Interviewer: The target is a Dabb family protein from Spirosoma.

Target sequence: MFVHTVFFWLHHPESQDDHTALRAGLETLKAVTEITTVYIGTPAETRRPVIDHSYDFALTLVFADQAAHDVYQTHPVHLAFVDKCAHLWQRVQIYDAVS

Starting minibinder: SEEERRIEREIRRALAPLIRELVRPGISPRDAIRIVIAVIRRRNFSSRQARRIIEELIRELERMEERTRDRRRARMLREVVRALESLLA

The predicted pose of the binder on its target:
Amino acid sequence: MFVHTVFFWLHHPESQDDHTALRAGLETLKAVTEITTVYIGTPAETRRPVIDHSYDFALTLVFADQAAHDVYQTHPVHLAFVDKCAHLWQRVQIYDAVS
Amino acid sequence: SEEERRIEREIRRALAPLIRELVRPGISPRDAIRIVIAVIRRRNFSSRQARRIIEELIRELERMEERTRDRRRARMLREVVRALESLLA
């Protein structure tokens, strides 16, 4: 398994329109057949110093292997998502894990 | 092998003109993303080749950011790097 997790920080985290636009964009990624599982979330209410809740959106994508993830990377749906939505965030943080 | 060397040359040929485009004065983060997308599509790079190109672009731009003493230029390079990191999302 290859697990691709992305955290997004918005330019305007107070903007409900921007939250809605990013969520809609992330939902389009579900069309990529190489992804076995799509999870879209926001920070939970958990609070401890070890818990980073500073991000605005979390995306978790599960792939069968790294080759499936590589196909996603240049998939037209993914590239269209980045082109349309990347202006919404100031930065991303990515964690890739294998099992 | 000859195939691996040929692919390496194709990637290197794509990198230099991309770097020139990406460091032009006034480039926007959105233009940086669109430039890289257009090259990946036009040259029909495989997924592995495209990932390598994006990663090597980021690495080269980070080196340029570290070397420059011009704070405005360093900030611009950092913004371009962040834009290109979006392609890895």
């Amino acid at each position: 398994m290859f697990v691709h997790t992305v955290f997004f920080w918005l330019h305007h985290p107070e903007s409900q329109d921007d939250h809605t636009a990013l969520r809609a964009g992330l939902e389009t990624l579900k069309a990529v057949t190489e992804i076995t599982t799509v999870y879209i979330g926001t920070p939970a209410e958990t609070r401890r110093p070890v818990i980073d809740h500073s991000y605005d959106f979390a995306l978790t994508l599960v792939f069968a292997d790294q080759a499936a993830h590589d196909v996603y990377q240049t998939h037209p749906v993914h590239l269209a998502f980045v082109d349309k939505c990347a202006h919404l965030w100031q930065r991303v943080q990515i964690y890739d894990a294998v099992s | 092998s000859e195939e691996e060397r040929r692919i390496e040359r194709e990637i290197r040929r794509a990198l230099a003109p991309l770097i020139r485009e990406l460091v032009r004065p006034g480039i926007s983060p959105r233009d940086a993303i669109r430039i890289v997308i257009a090259v990946i599509r036009r040259r029909n790079f495989s997924s592995r080749q495209a990932r390598r190109i994006i990663e090597e672009l980021i690495r080269e731009l980070e080196r340029m950011e570290e070397r420059t003493r011009d704070r405005r230029r360093a900030r611009m390079l950092r913004e371009v790097v962040r834009a290109l990191e979006s392609l890895l999302a």

Every structure and mutation effect here comes from computer prediction, with nothing measured.

What do S47M and L87V do to the binder?

Designer: The variant ranks lower. S47 hydrogen-bonds to the target's D70 backbone and T74, whereas methionine only rests against D70 and Q73. The shorter V87 loses leucine's backbone bond to target Q73 and most of its contact with V82. The binder's R51 salt bridge to D70 and its tail's bonds to H4 also go. Either mutation could be responsible.

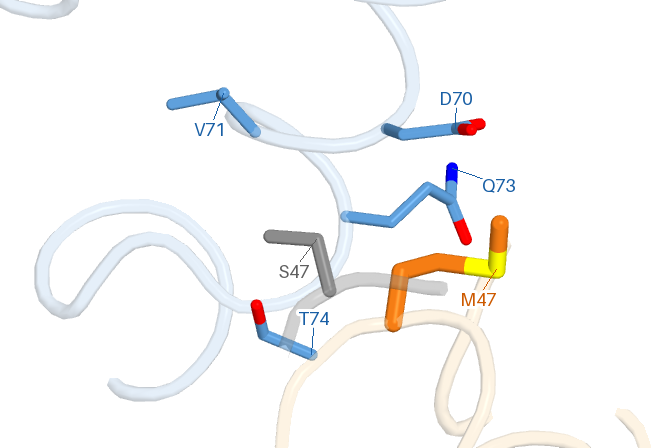
S47M beside target D70, Q73 and T74, with the old side chain gray, the new orange and target residues blue. Only one of the repeated predictions is pictured each time, with dashes for its possible hydrogen bonds; only those that persist from model to model count as bonds in the text.

Interviewer: And R82Y with E85F?

Designer: The ranking is about the same, so the starting design remains the baseline. R82 only grazes target Q90, and tyrosine finds no lasting partner. F85, like the glutamate, just brushes target V92 and I94.

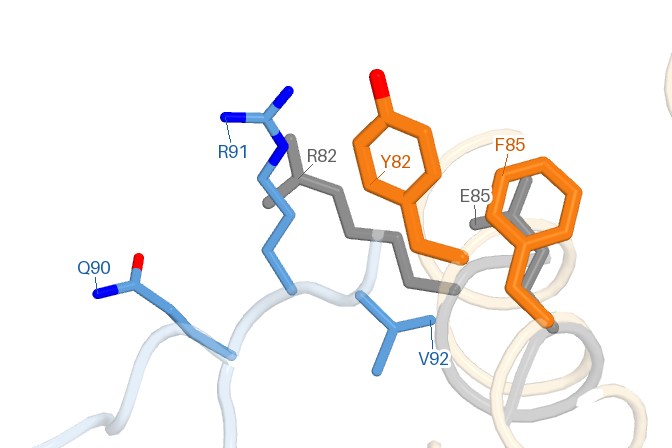
R82Y and E85F near target Q90, R91 and V92.

Interviewer: What about R82V with L87Y?

Designer: The modelled interaction gets weaker. Binder position 82 stays peripheral. Y87 keeps the backbone bond to target Q73 but leans on Q73 and L79 instead of V82, while binder S47 loses its hydrogen bonds. The larger ring may shift how the binder sits, though it isn't tested alone.

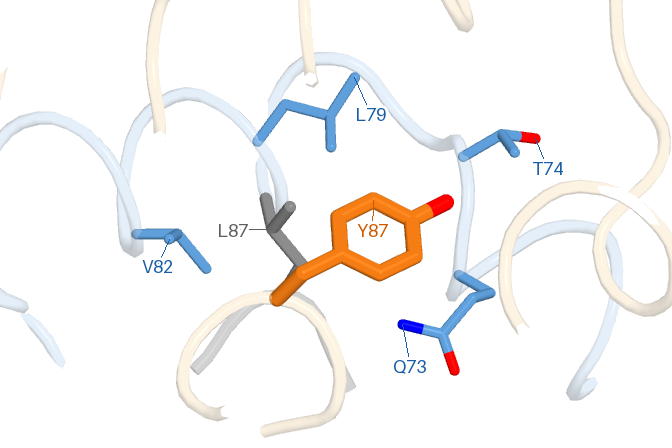
L87Y with target Q73, L79 and V82.

Interviewer: How does S86E fare?

Designer: It ranks far lower. Serine nestles against target W89 and hydrogen-bonds to it. With glutamate, the binder can't be placed reliably, so the new contacts are unknown. A longer, charged side chain probably doesn't fit beside that tryptophan.

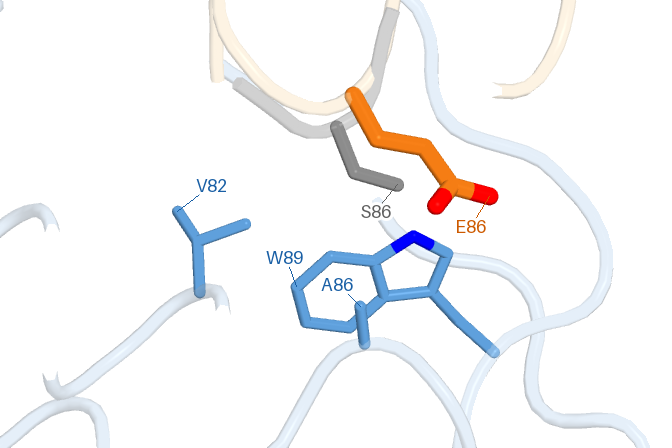
S86E near target V82, A86 and W89.

Interviewer: What happens with S47P?

Designer: The predicted effect is positive, and this becomes the baseline. Proline gives up serine's hydrogen bonds but lies against target D70 and V71, and binder R51 now also presses against D70. Proline often suits a helix's first turn, so it may steady the start of the binder's third helix.

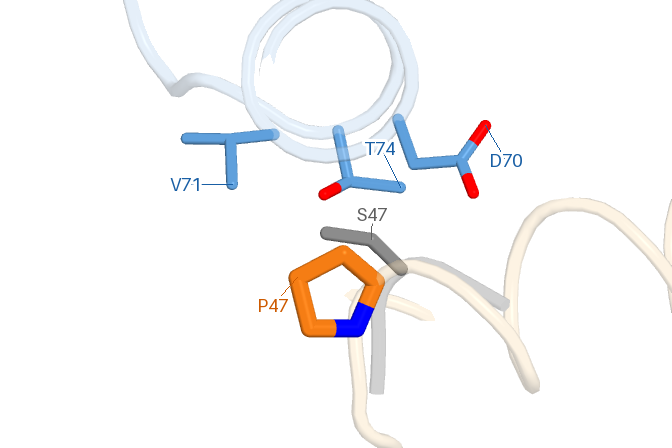
S47P beside target D70, V71 and T74.

Interviewer: Then P47R with E85F?

Designer: That ranks lower. Arginine keeps the contact with target V71 but loses D70, while F85 again only skims V92 and I94. I suspect losing proline matters more, since E85F was part of a neutral pair earlier.

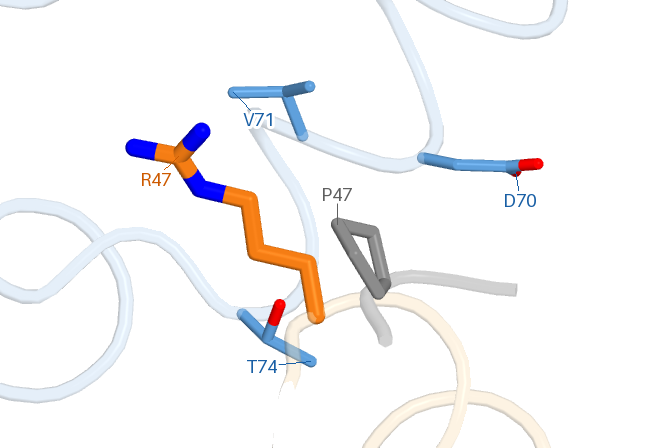
P47R near target D70, V71 and T74.

Interviewer: And P47I?

Designer: The modelled interaction gets much weaker. Isoleucine touches the same target residues, D70 and V71, so the contacts don't explain it. Being hydrophobic evidently isn't enough here.

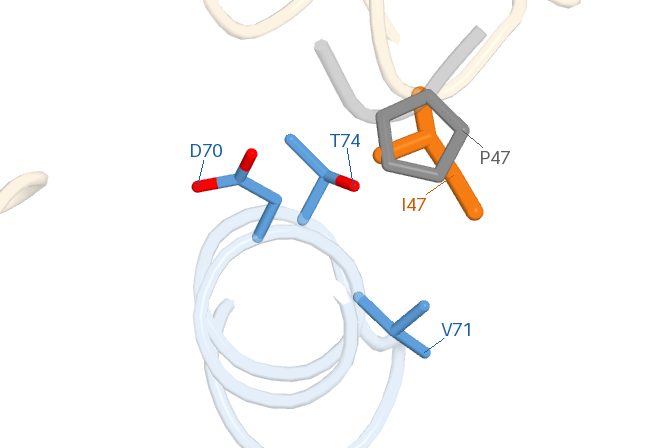
P47I with target D70, V71 and T74.

Interviewer: What does R48P do?

Designer: The ranking holds about level, and the baseline keeps R48. Both side chains only brush target D70, so there seems little to gain or lose.

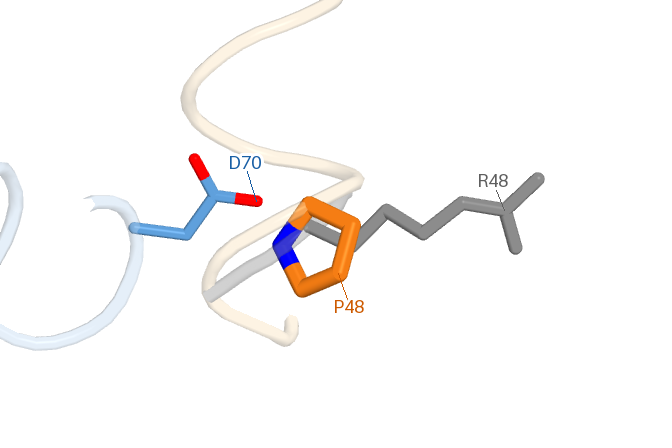
R48P near target D70.

Interviewer: What about P47R alone?

Designer: It ranks far lower. Arginine reaches target D70 and V71, as proline does, but forms no salt bridge with the aspartate. This shows that the mutation is costly without E85F, perhaps through lost rigidity.

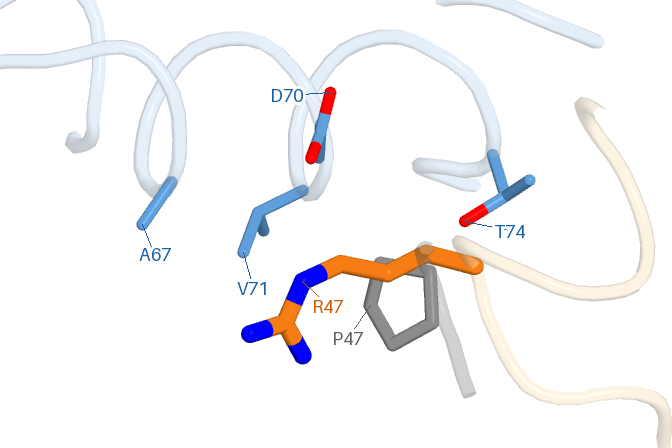
P47R among target A67, D70, V71 and T74.

Interviewer: And P47S with S86A?

Designer: The predicted effect is negative. Serine at 47 still touches target D70 and V71 and regains its hydrogen bond to T74. Alanine at 86 stays against target W89 but has no hydroxyl to bond with it. Serine already trailed proline at 47, so the cost of S86A is unclear.

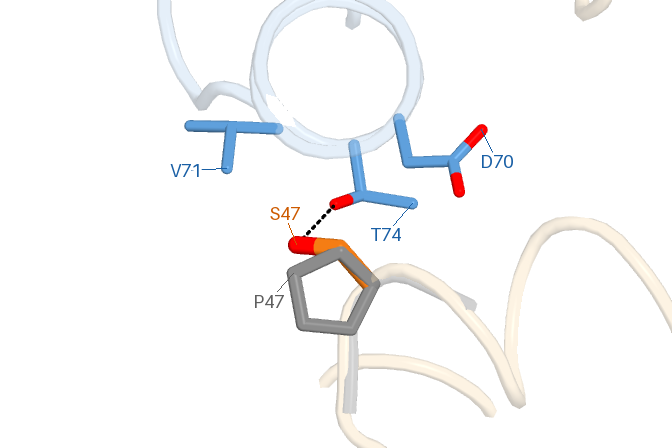
P47S beside target D70, V71 and T74.

Interviewer: How does R30A compare?

Designer: It ranks about the same and isn't kept. R30 bonded to the target's D83 backbone in the starting design, but in this baseline it only grazes D83 and H87. Alanine loses even that, suggesting the arginine is dispensable.

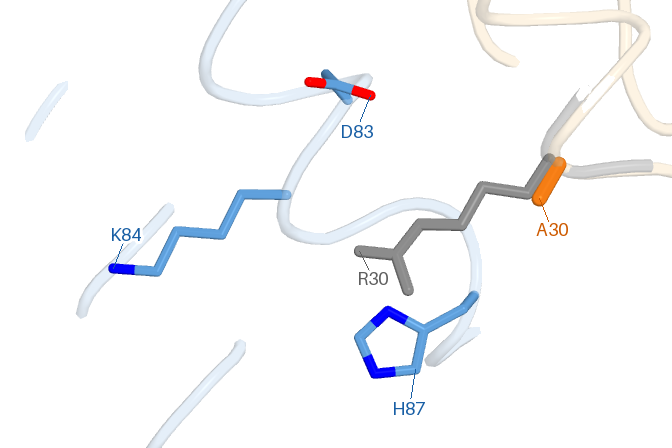
R30A near target D83, K84 and H87.

Interviewer: What happens with P47W?

Designer: The predicted effect is roughly neutral, so proline stays. Tryptophan spreads across target D70, Q73 and T74, leaving V71, while binder R51 loses its hold on D70, salt bridge included. The broad ring may make up for those losses, so bulk alone isn't what this position rejects.

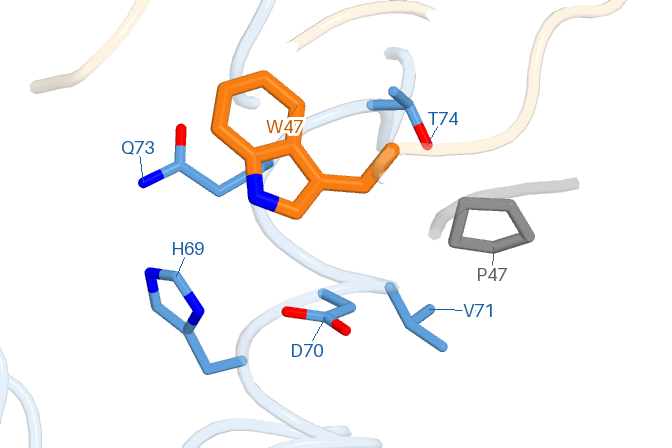
P47W with target D70, V71, Q73 and T74.

Interviewer: And P47S with L88H?

Designer: The variant ranks lower. Serine recovers its bonds to target D70 and T74 but leaves V71, and binder R51 fits less closely against D70. H88 keeps leucine's backbone bonds to target H4 and Q73, which makes position 47 the likelier cause.

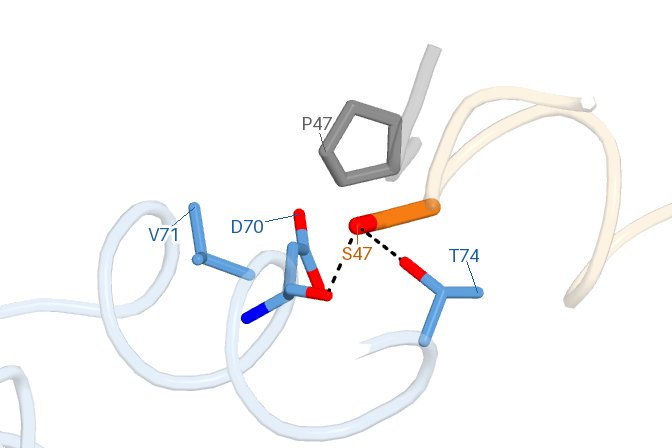
P47S near target D70, V71 and T74.

Interviewer: What about R41L with R51D?

Designer: The modelled interaction weakens. L41 settles against target L79, which arginine hardly reached. But D51 replaces the salt bridge to target D70 with two negative charges side by side. That repulsion plausibly outweighs the new hydrophobic contact, although neither mutation is isolated.

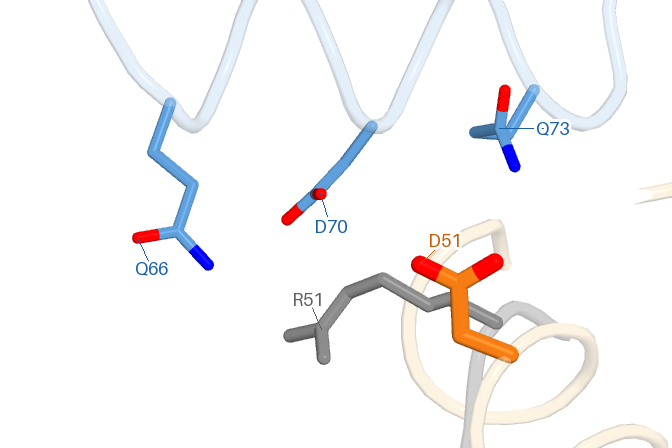
R51D with target Q66, D70 and Q73.

Interviewer: How does L88R do?

Designer: Its rank is essentially unchanged, and leucine stays. This position bonds to target H4 and Q73 through its backbone, which arginine does equally well.

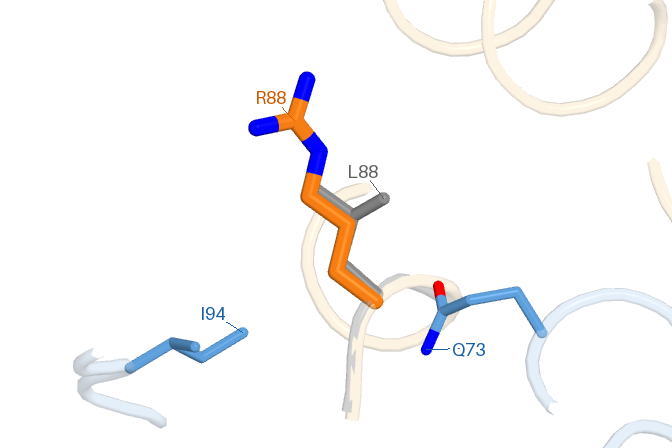
L88R near target Q73 and I94.

Interviewer: And I40M with A89V?

Designer: The variant ranks higher and becomes the baseline. Alanine at the binder's C-terminus touched target F8. Valine keeps the backbone bonds to H4 and Y72 and nestles among target V6, F8, F81, W89 and V92. Meanwhile M40 only skims target T74 and L79, where isoleucine sat against T74. Filling the hydrophobic pocket is the likely gain, but the mutations aren't tested apart.

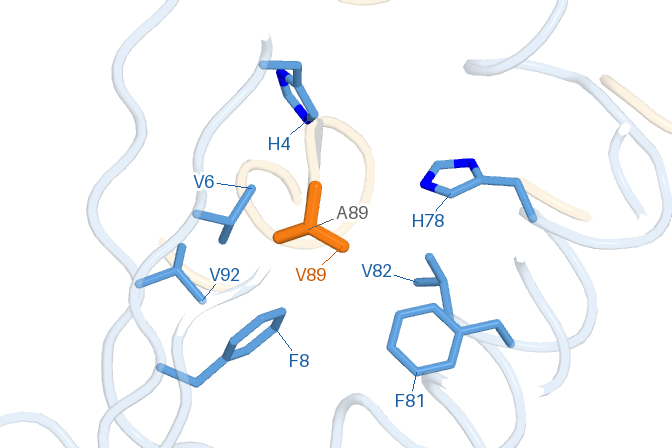
A89V among target H4, V6, F8, F81 and V92.

Interviewer: What do R82V and L87F do?

Designer: Their predicted effect is negative. Binder position 82 has no stable contact either way. F87 presses against target L79 and V82, more contact than leucine makes in this baseline. Yet binder S86 loses target W89, and binder V89 loses F81. The ring may pry the tail out of place.

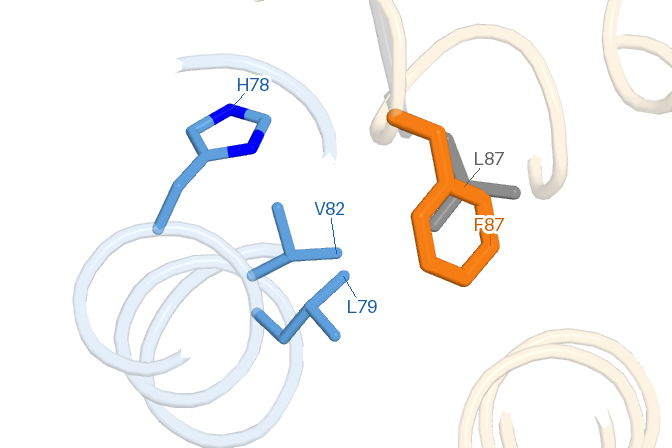
L87F beside target H78, L79 and V82.

Interviewer: And I54T?

Designer: It ranks about the same and isn't kept. Neither isoleucine nor threonine makes lasting contact with the target.

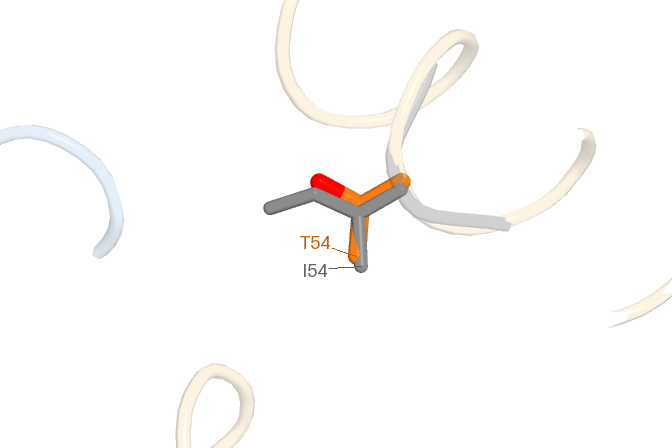
I54T, with no target residue close enough to draw.

Interviewer: Which design comes out best overall?

Designer: The one carrying I40M, S47P and A89V. It ranks far higher than the start, and its interface is predicted with confidence.

Final sequence: SEEERRIEREIRRALAPLIRELVRPGISPRDAIRIVIAVMRRRNFSPRQARRIIEELIRELERMEERTRDRRRARMLREVVRALESLLV

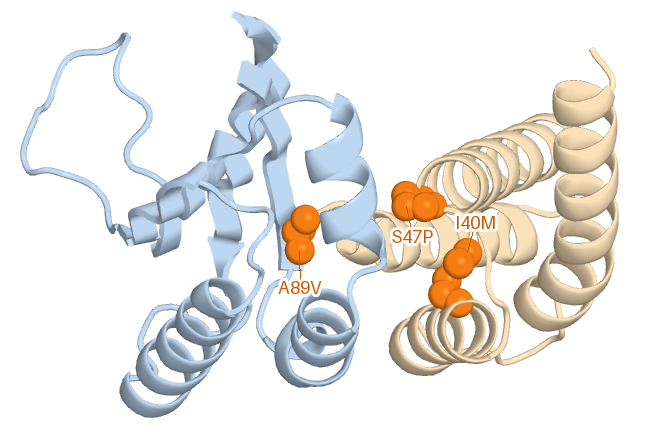
The final complex, with the target pale blue, the binder pale orange and the changed side chains as orange spheres.

Interviewer: So what does this target want from a binder?

Designer: The predictions favor a closely seated C-terminal tail. That means valine at binder position 89 in the target's pocket of V6, F8, F81, W89 and V92, and a small hydrogen-bonding serine at 86 against target W89. The backbone of 88 and 89 bonds to target H4, Y72 and Q73, and the side chain at 88 has some freedom.

On the third helix, they favor proline at 47 against target D70 and V71, with tryptophan about level, and a positive R51 paired with D70. Binder A50 rests against target T74. On the second helix, the best design retains R34's salt bridge to target D83 and the hydrophobic I37 against L79 and D83, though neither is varied.

The predictions argue against glutamate at 86 and isoleucine or arginine at 47. Less certainly, since these come only in pairs, they disfavor a negative charge at 51 and replacing L87 with valine or an aromatic ring. The mutations tried at peripheral binder positions 30, 48, 54, 82 and 85 show no gain.